The target is a CDI immunity protein domain-containing protein from Pasteurella.

Target sequence: MKYLYELKNNFENKKAFDLYYALKEILKEKRMSFNEIIFEFSQGLSVISGAYTILLDEDWDTPSDYGTVEIYIGETSTILDIETYVLLVESVCENYLNYHPEDKERIDKYIDKINERYAEFFDK

Starting nanobody, numbered sequentially along the chain: EVQLVESGGGTVQPGGSLRLSCEVSGTIRRIFFMGWDRQAPGKQRELVATINTFDSTNYADSVKGRFAISRDKDKNTVYLEMNNLKPEDTAVYYCDVTVLLRGRRRVDHSWGQGTQVTVSS

Backbone model:
């Protein structure tokens, strides 16, 4: 998981520690591959591991109210703006492709879908 | 709320086979993982197998090649096919699900009541 560990400071600089730790723990658990995680993100679907949840819009109780990424660590949560979430996910995907260029076509499609899905948040 | 209905346990001789099943129901928005844990008397509970929404599977080293996990999406049911059973497989087997319930913003981890598997001559 060097592609994620190398970006720790990028997450810290964006005040997104909980997203970094959630992704790290989800990947360490090995119940989902990186490709599977990014596919779920491209569909607006949450990903989880143990006490960590990255809650996205398709799993929101009231989808019309969706406006932030919520990251749960046990009973506590933090809020991350969707623009920061998208940019950080793109950065991880770009670095992942430096280590796994064989996945380029698939990951590029998922990134395109992520950008399309959240485009309205960038114009506001 | 979530309900887990486990079945398929029993007593078999070494080398025998059993198939466990667990039907999941309730106020579920989404199931993330389904799986099986086991606990032998005086031992800690251990993970046996998990399956994700992509049908990607994960197994404990002690059961690889002998056990197979699968699911039926239409029935929200997970299965554990246990082959070439050994005395050390004797345990209570628990259905284990990770779900997001309707009206909740964090996942719940739920276990069934367990079904006994006994491997003895």
């Amino acid at each position: 998981m060097k592609y994620l560990y190398e970006l720790k400071n990028n997450f810290e600089n964006k005040k997104a520690f909980d997203l970094y730790y959630a992704l790290k723990e989800i990947l360490k658990e090995k119940r989902m591959s990186f490709n599977e995680i990014i596919f779920e993100f491209s569909q607006g679907l949450s990903v989880i591991s143990g006490a960590y949840t990255i809650l996205l819009d398709e799993d929101w109780d009231t989808p019309s109210d969706y406006g932030t990424v919520e990251i749960y660590i046990g009973e506590t949560s933090t809020i991350l703006d969707i623009e920061t979430y998208v940019l950080l996910v793109e950065s991880v995907c770009e670095n992942y492709l430096n280590y796994h260029p064989e996945d380029k076509e698939r990951i590029d499609k998922y990134i395109d879908k992520i950008n399309e899905r959240y485009a309205e948040f960038f114009d506001k | 709320e979530v309900q887990l209905v486990e079945s398929g346990g029993g007593t078999v001789q070494p080398g025998g086979s059993l198939r466990l099943s667990c039907e999941v129901s309730g106020t579920i928005r989404r199931i993330f993982f389904m799986g099986w844990d086991r606990q032998a008397p005086g031992k800690q509970r251990e993970l046996v197998a998990t399956i994700n929404t992509f049908d990607s599977t994960n197994y404990a080293d002690s059961v690889k090649g002998r056990f197979a996990i699968s699911r039926d999406k239409d029935k929200n049911t997970v299965y554990l096919e246990m082959n070439n059973l050994k005395p050390e497989d004797t345990a209570v087997y628990y259905c284990d699900v990770t779900v997001l319930l309707r009206g909740r913003r964090r996942v719940d981890h739920s276990w069934g009541q367990g079904t006994q598997v006994t491997v003895s001559s």

All structures and all changes in binding described here are computed predictions, not measurements.

## Candidate 1: N52Y/L100N

In the nanobody's CDR2, N52 hydrogen-bonds to the target's E36 side chain and R31 backbone, while L100 in CDR3 rests against target D59. Replacing them with tyrosine and asparagine gives a candidate that badly underperforms the starting design in silico. It has no reliable docked arrangement, so new contacts cannot be read, and either edit could be responsible. The starting design remains the baseline.

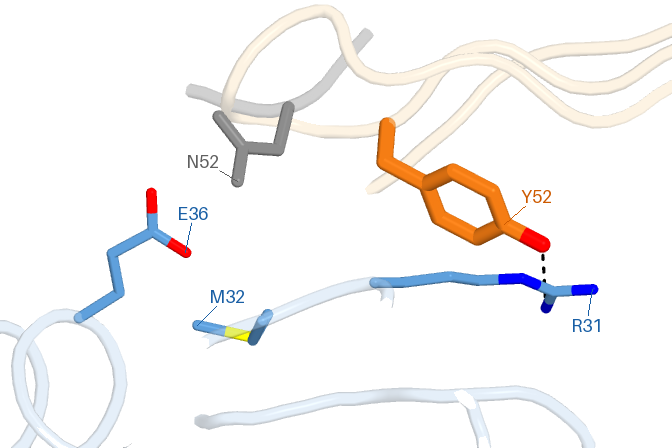
N52Y beside target R31, M32 and E36, with the old side chain gray, the new one orange and target residues blue. Only one of the repeated predictions is pictured each time, with dashes for its possible hydrogen bonds; some don't hold up in repeat predictions, and the text doesn't count them.

## Candidate 2: F33L

The ring of F33, in CDR1, lies against target R31, M32 and I48. With leucine there, the design falls far short of the baseline in silico and cannot be placed on the target with confidence. Leucine is still hydrophobic, but probably lacks the breadth to cover this patch.

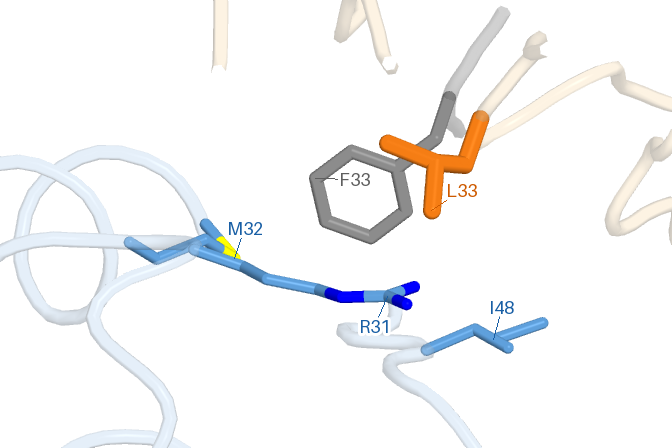
F33L with target R31, M32 and I48.

## Candidate 3: F33M

Methionine, a flexible chain, now replaces the same ring against target R31, M32 and I48. This too underperforms by a wide margin in silico, with no dependable complex. The two substitutions together suggest that the site needs the size or flat face of phenylalanine, beyond simple hydrophobicity.

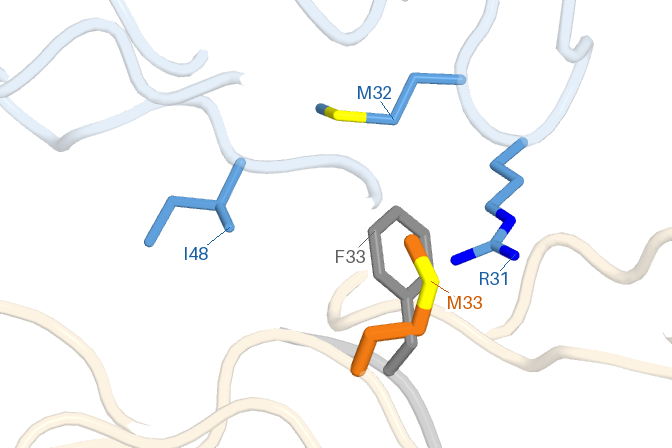
F33M with target R31, M32 and I48.

## Candidate 4: N52G

Glycine removes the amide that links nanobody position 52 to target R31 and E36. The candidate heavily underperforms in silico, and its docking is uncertain. With no second edit involved, the loss traces to this position, likely through the missing hydrogen bonds and perhaps a looser CDR2.

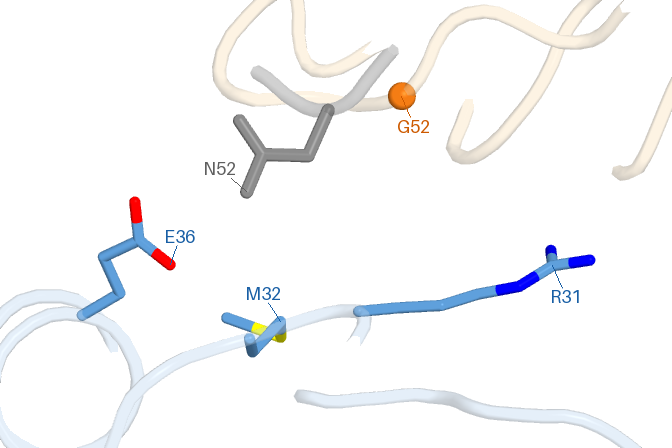
N52G with target R31, M32 and E36.

## Candidate 5: N52T

Threonine offers a hydroxyl in place of the amide that bonds to target R31 and E36. In silico it underperforms severely, again without a credible binding mode. Polarity alone seems insufficient: the short, branched side chain probably cannot bridge the partners that asparagine reaches.

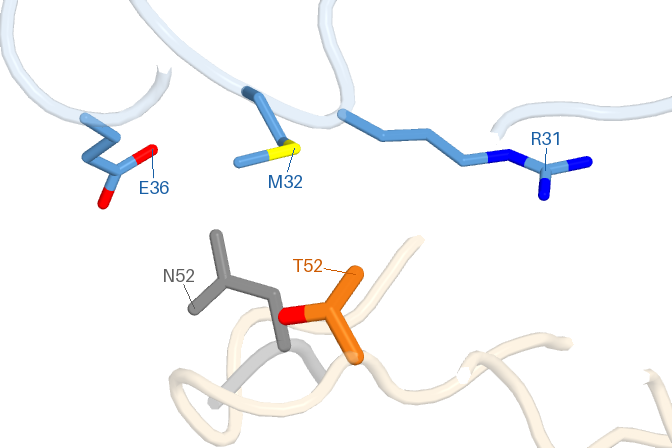
N52T with target R31, M32 and E36.

## Candidate 6: S56R

S56 in CDR2 also hydrogen-bonds to target E36, and arginine puts a long, positive side chain in its place. The result underperforms the baseline in silico, though less drastically than the earlier candidates. No trustworthy complex emerges. The charge suits a glutamate, so the trouble may be that arginine is too long for a contact that serine makes at close range.

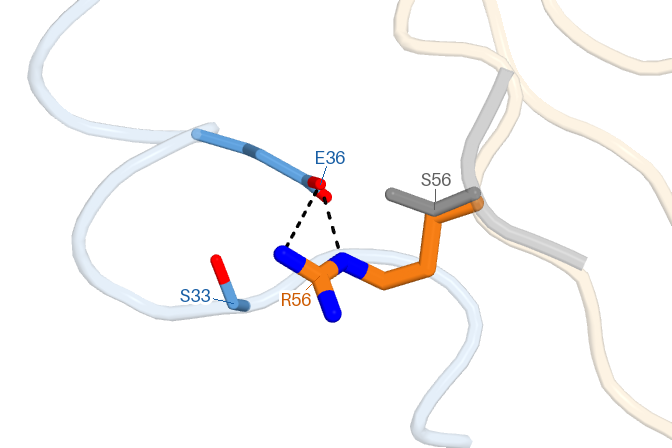
S56R with target S33 and E36.

## Candidate 7: V107P

V107 in CDR3 sits against I48, on a target strand. The proline version outperforms the baseline in silico and takes its place.

P107 keeps the I48 contact and also reaches target T53. Its neighbors adjust: nanobody R106 gains a hydrogen bond to the backbone of target G74, while R105 loses its packing against target L55 and Y72. Proline restricts the backbone, and may hold CDR3 in a shape that fits these strands.

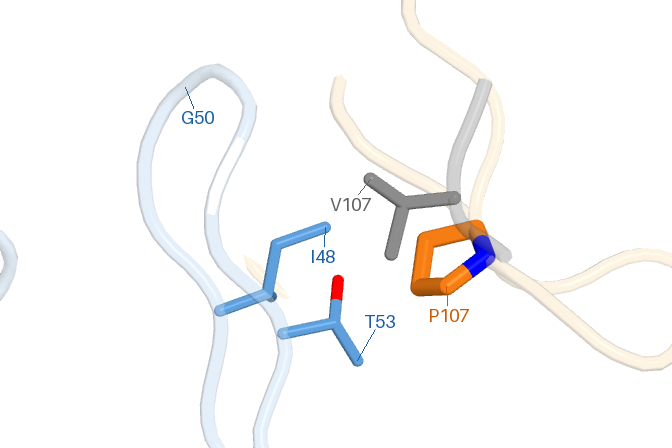
V107P with target I48, G50 and T53.

## Candidate 8: F54A/T98H/G103S/P107I

F54 in CDR2 covers E36, F39 and E40 on a target helix. In CDR3, T98 touches target I48, the G103 backbone hydrogen-bonds to target D61, and P107 meets target I48 and T53. Changing all four makes the design underperform sharply in silico, with no convincing placement. Stripping the F54 ring from the helix is a plausible cause, but it cannot be separated from the CDR3 edits.

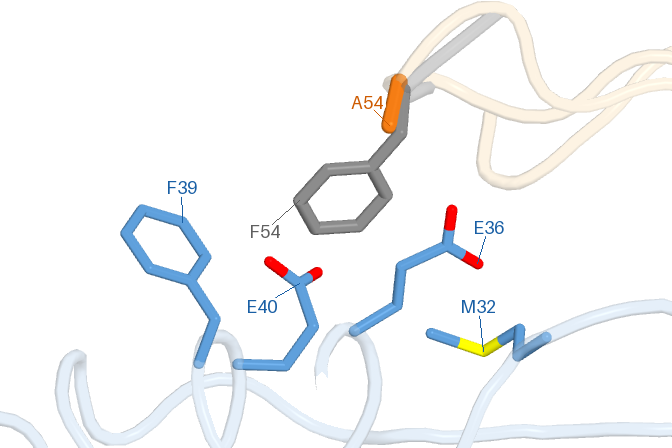
F54A, with the variant laid onto the earlier design's pose, near target M32, E36, F39 and E40.

## Candidate 9: R30M/F54Y/N58V/R102Y

R30 in CDR1 forms salt bridges with target E40 and D59, lies against L45 and hydrogen-bonds to the S46 backbone. Nanobody F54 covers the target helix, N58 only grazes target E29 and K30, and R102 brushes target D61. The combination greatly underperforms in silico, and its position on the target is unresolved. Methionine cannot replace the salt bridges of R30, which makes that edit a suspect, though the others may contribute.

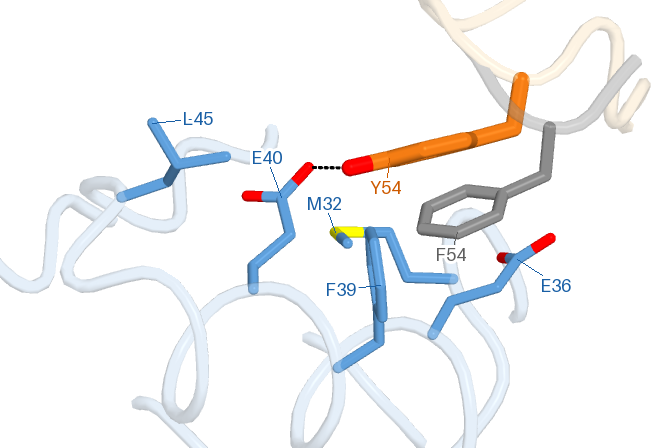
F54Y with target M32, E36, F39, E40 and L45.

## Candidate 10: F32M/R105K

F32 in CDR1 contacts target S46 and I48, while R105 in CDR3 leans on target W60 and pairs with E70. Both edits preserve the general chemistry, yet the candidate markedly underperforms in silico.

Nanobody M32 keeps the same partners, and K105 keeps W60 and E70 while adding target L55. Elsewhere, nanobody R29 loses a hydrogen bond to the W60 backbone. These small differences do not readily explain so large a drop.

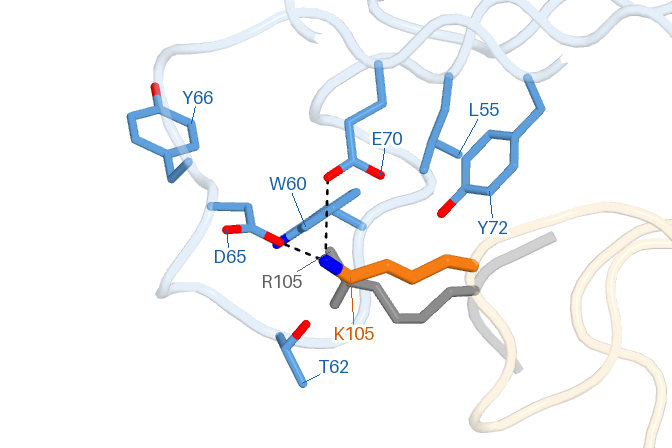
R105K with target L55, W60, T62, D65, Y66, E70 and Y72.

## Candidate 11: R29K/F32L/T50Y/P107V

R29 in CDR1 hydrogen-bonds to the backbone of target E58, D59 and W60 and forms a salt bridge with D61. Nanobody F32 meets target S46 and I48, T50 touches target R31, and P107 contacts target I48 and T53. This set underperforms the baseline by a long way in silico and yields no well-defined complex. It undoes the helpful proline, removes a ring and adds bulk beside target R31, so the blame cannot be assigned.

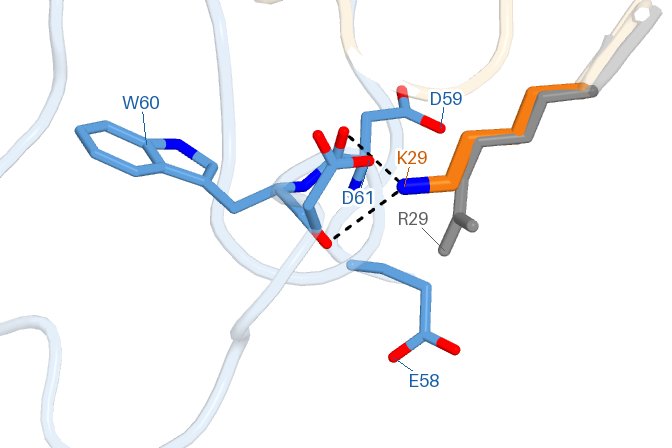
R29K with target E58, D59, W60 and D61.

## Candidate 12: D55G/N58L

Both edits are in CDR2, where D55 has no persistent target contact and N58 just skims target E29 and K30. The pair strongly outperforms in silico and becomes the baseline.

Nanobody L58 now nestles against target K30, presumably along the nonpolar stretch of the lysine. G55 still makes no lasting contact, but it may ease the loop's turn, and it removes a negative charge from a nanobody facing an acidic surface. Either edit, or both, could supply the gain.

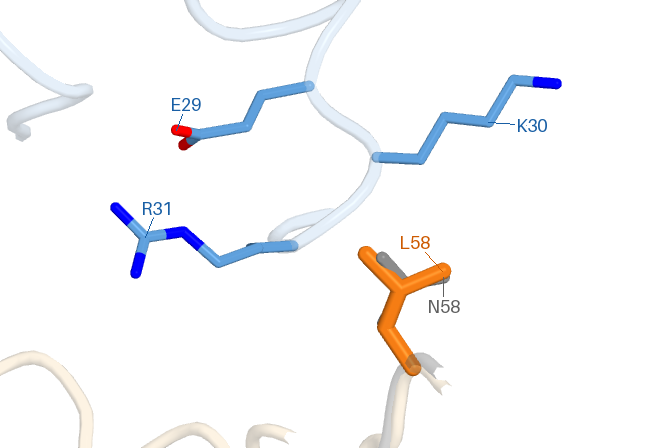
N58L with target E29, K30 and R31.

## Candidate 13: R29K/L58N/T98Y/P107V

Nanobody R29 grips the target's E58 to D61 stretch, L58 rests on target K30, and T98 and P107 both touch target I48. With these four replaced, the design substantially underperforms in silico.

K29 retains only packing against target D59. N58 hydrogen-bonds to the target K30 backbone, V107 stays on I48, and Y98 contacts target R31 and I48, while nanobody T50 loses its contact with R31. The tyrosine may displace T50, but the candidate also reverses edits from both earlier gains, so several causes are possible.

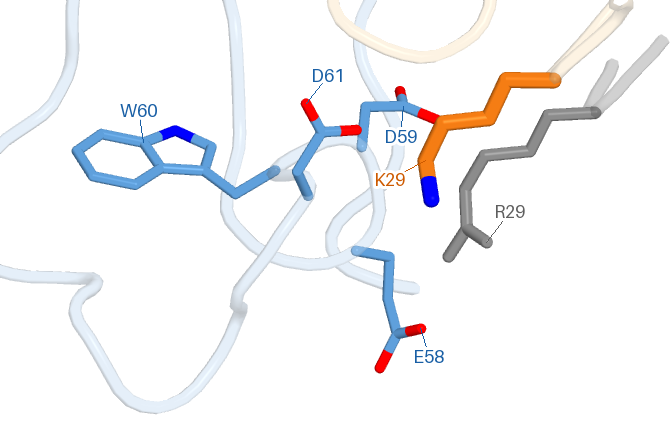
R29K with target E58, D59, W60 and D61.

## Candidate 14: L58D/R105G

Nanobody L58 lies against target K30, and R105 engages target W60 and E70. Aspartate and glycine at these positions leave the candidate underperforming badly in silico, with no reliable docking. Aspartate could in principle pair with the lysine, but it gives up nonpolar surface, and glycine removes the side chain that reached W60 and E70. Either loss could matter.

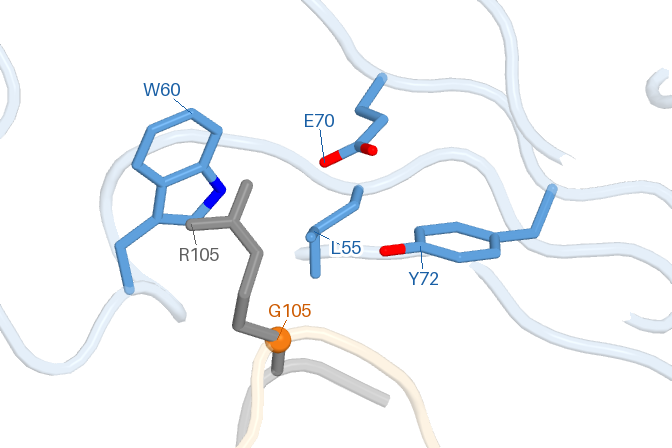
R105G with target L55, W60, E70 and Y72.

## Candidate 15: N52H

Histidine brings a ring that can donate and accept hydrogen bonds to the position linking CDR2 with target R31 and E36. It underperforms steeply in silico, and the complex is again uncertain. Glycine, threonine and histidine have each fared poorly on their own, which suggests that the site depends on the particular reach and geometry of asparagine.

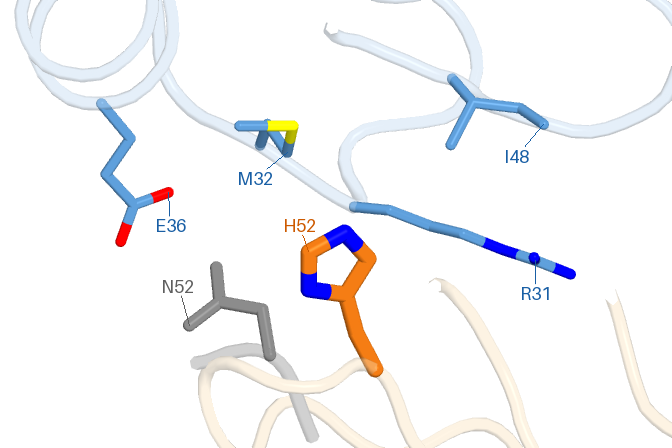
N52H with target R31, M32, E36 and I48.

## Candidate 16: R30N

Asparagine shortens and neutralizes nanobody R30, which spans target E40, L45, S46 and D59. In silico, this single edit underperforms by a large margin. N30 makes only glancing contact with D59, and the salt bridges and backbone hydrogen bond are gone. The site appears to need a long, positive side chain, in keeping with the suspicion about R30M.

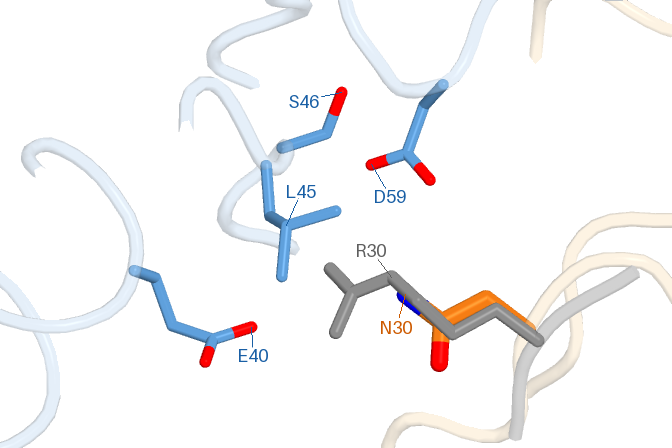
R30N with target E40, L45, S46 and D59.

## Candidate 17: R29K/R104G/R106L/D108T

Nanobody R29 holds the target's E58 to D61 stretch. In CDR3, R106 lies against target Y72 and hydrogen-bonds to the G74 backbone, while R104 and D108 have no stable target partner. The candidate outperforms the baseline in silico, and all four edits are carried forward.

K29 loses the bond to target E58 but keeps the D59 and W60 backbone bonds and the D61 salt bridge. L106 stays on Y72 without the G74 bond, and G104 and T108 remain free of steady contacts. The contacts do not explain the gain, which may come from a better-shaped or less charged CDR3. Lysine at 29 is evidently tolerated in this setting, despite appearing in two poor combinations.

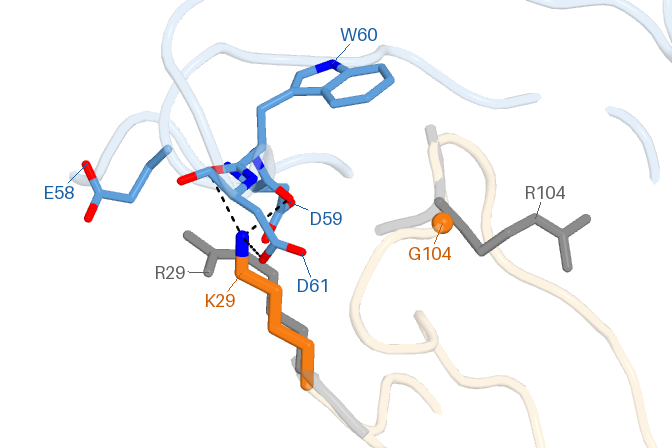
R29K and R104G, with target E58, D59, W60 and D61.

## Candidate 18: K29S/L58I/R105S/L106Y

Nanobody K29 binds target D59, W60 and D61, and L58 touches target K30. R105 engages target W60, E70 and Y72, and L106 also rests on Y72. The edited design falls far behind in silico, underperforming the baseline, which is kept.

I58 contacts target K30 and R31, and Y106 meets Y72 and hydrogen-bonds to target E75. However, S29 has no lasting contact and S105 touches only Y72. Losing the salt bridges to D61 and E70 probably outweighs the additions.

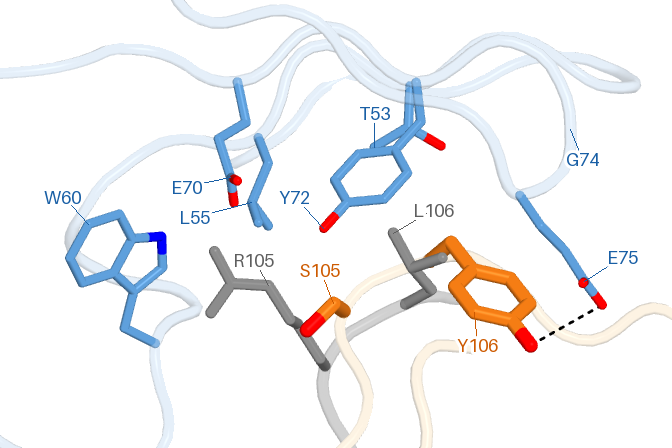
R105S and L106Y with target T53, L55, W60, E70, Y72, G74 and E75.

## The resulting design

Candidate 17 is the best overall. It carries R29K/D55G/N58L/R104G/R106L/V107P/D108T, far outperforms the starting nanobody in silico and has a confidently predicted interface.

Final sequence: EVQLVESGGGTVQPGGSLRLSCEVSGTIKRIFFMGWDRQAPGKQRELVATINTFGSTLYADSVKGRFAISRDKDKNTVYLEMNNLKPEDTAVYYCDVTVLLRGGRLPTHSWGQGTQVTVSS

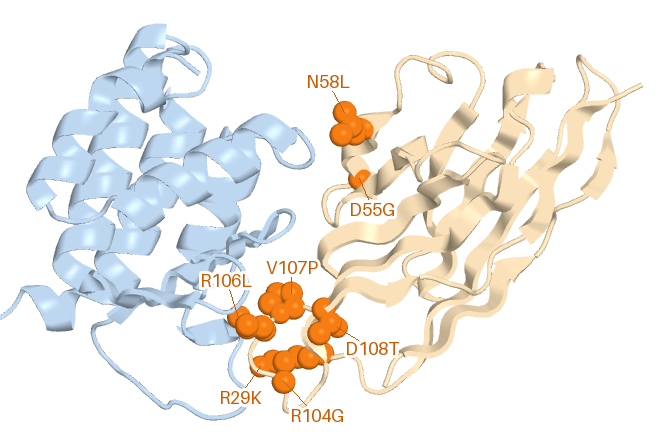
The whole final complex, with the target pale blue, the nanobody pale orange and side chains that differ from the start as orange spheres.

## What this target wants

The predictions favor long, positive side chains facing the target's acidic residues: arginine at nanobody position 30 for E40 and D59, lysine or arginine at 29 for D61, and arginine at 105 for E70 and W60. They also favor phenylalanine at 33 against target R31 and M32, and asparagine at 52 with serine at 56 around target E36. Single edits directly support the choices at 30, 33, 52 and 56. The case for 29 and 105, and for keeping the rings at 32 and 54, rests on contacts and combined edits.

The predicted gains come from proline at 107, beside target I48 and T53, and from grouped edits that place leucines against target K30 and Y72 while trimming charged side chains with no steady partner. The predictions argue against shortening or neutralizing the basic anchors, swapping the ring at 33 for an aliphatic chain, and changing the size of the small polar residues that meet target E36.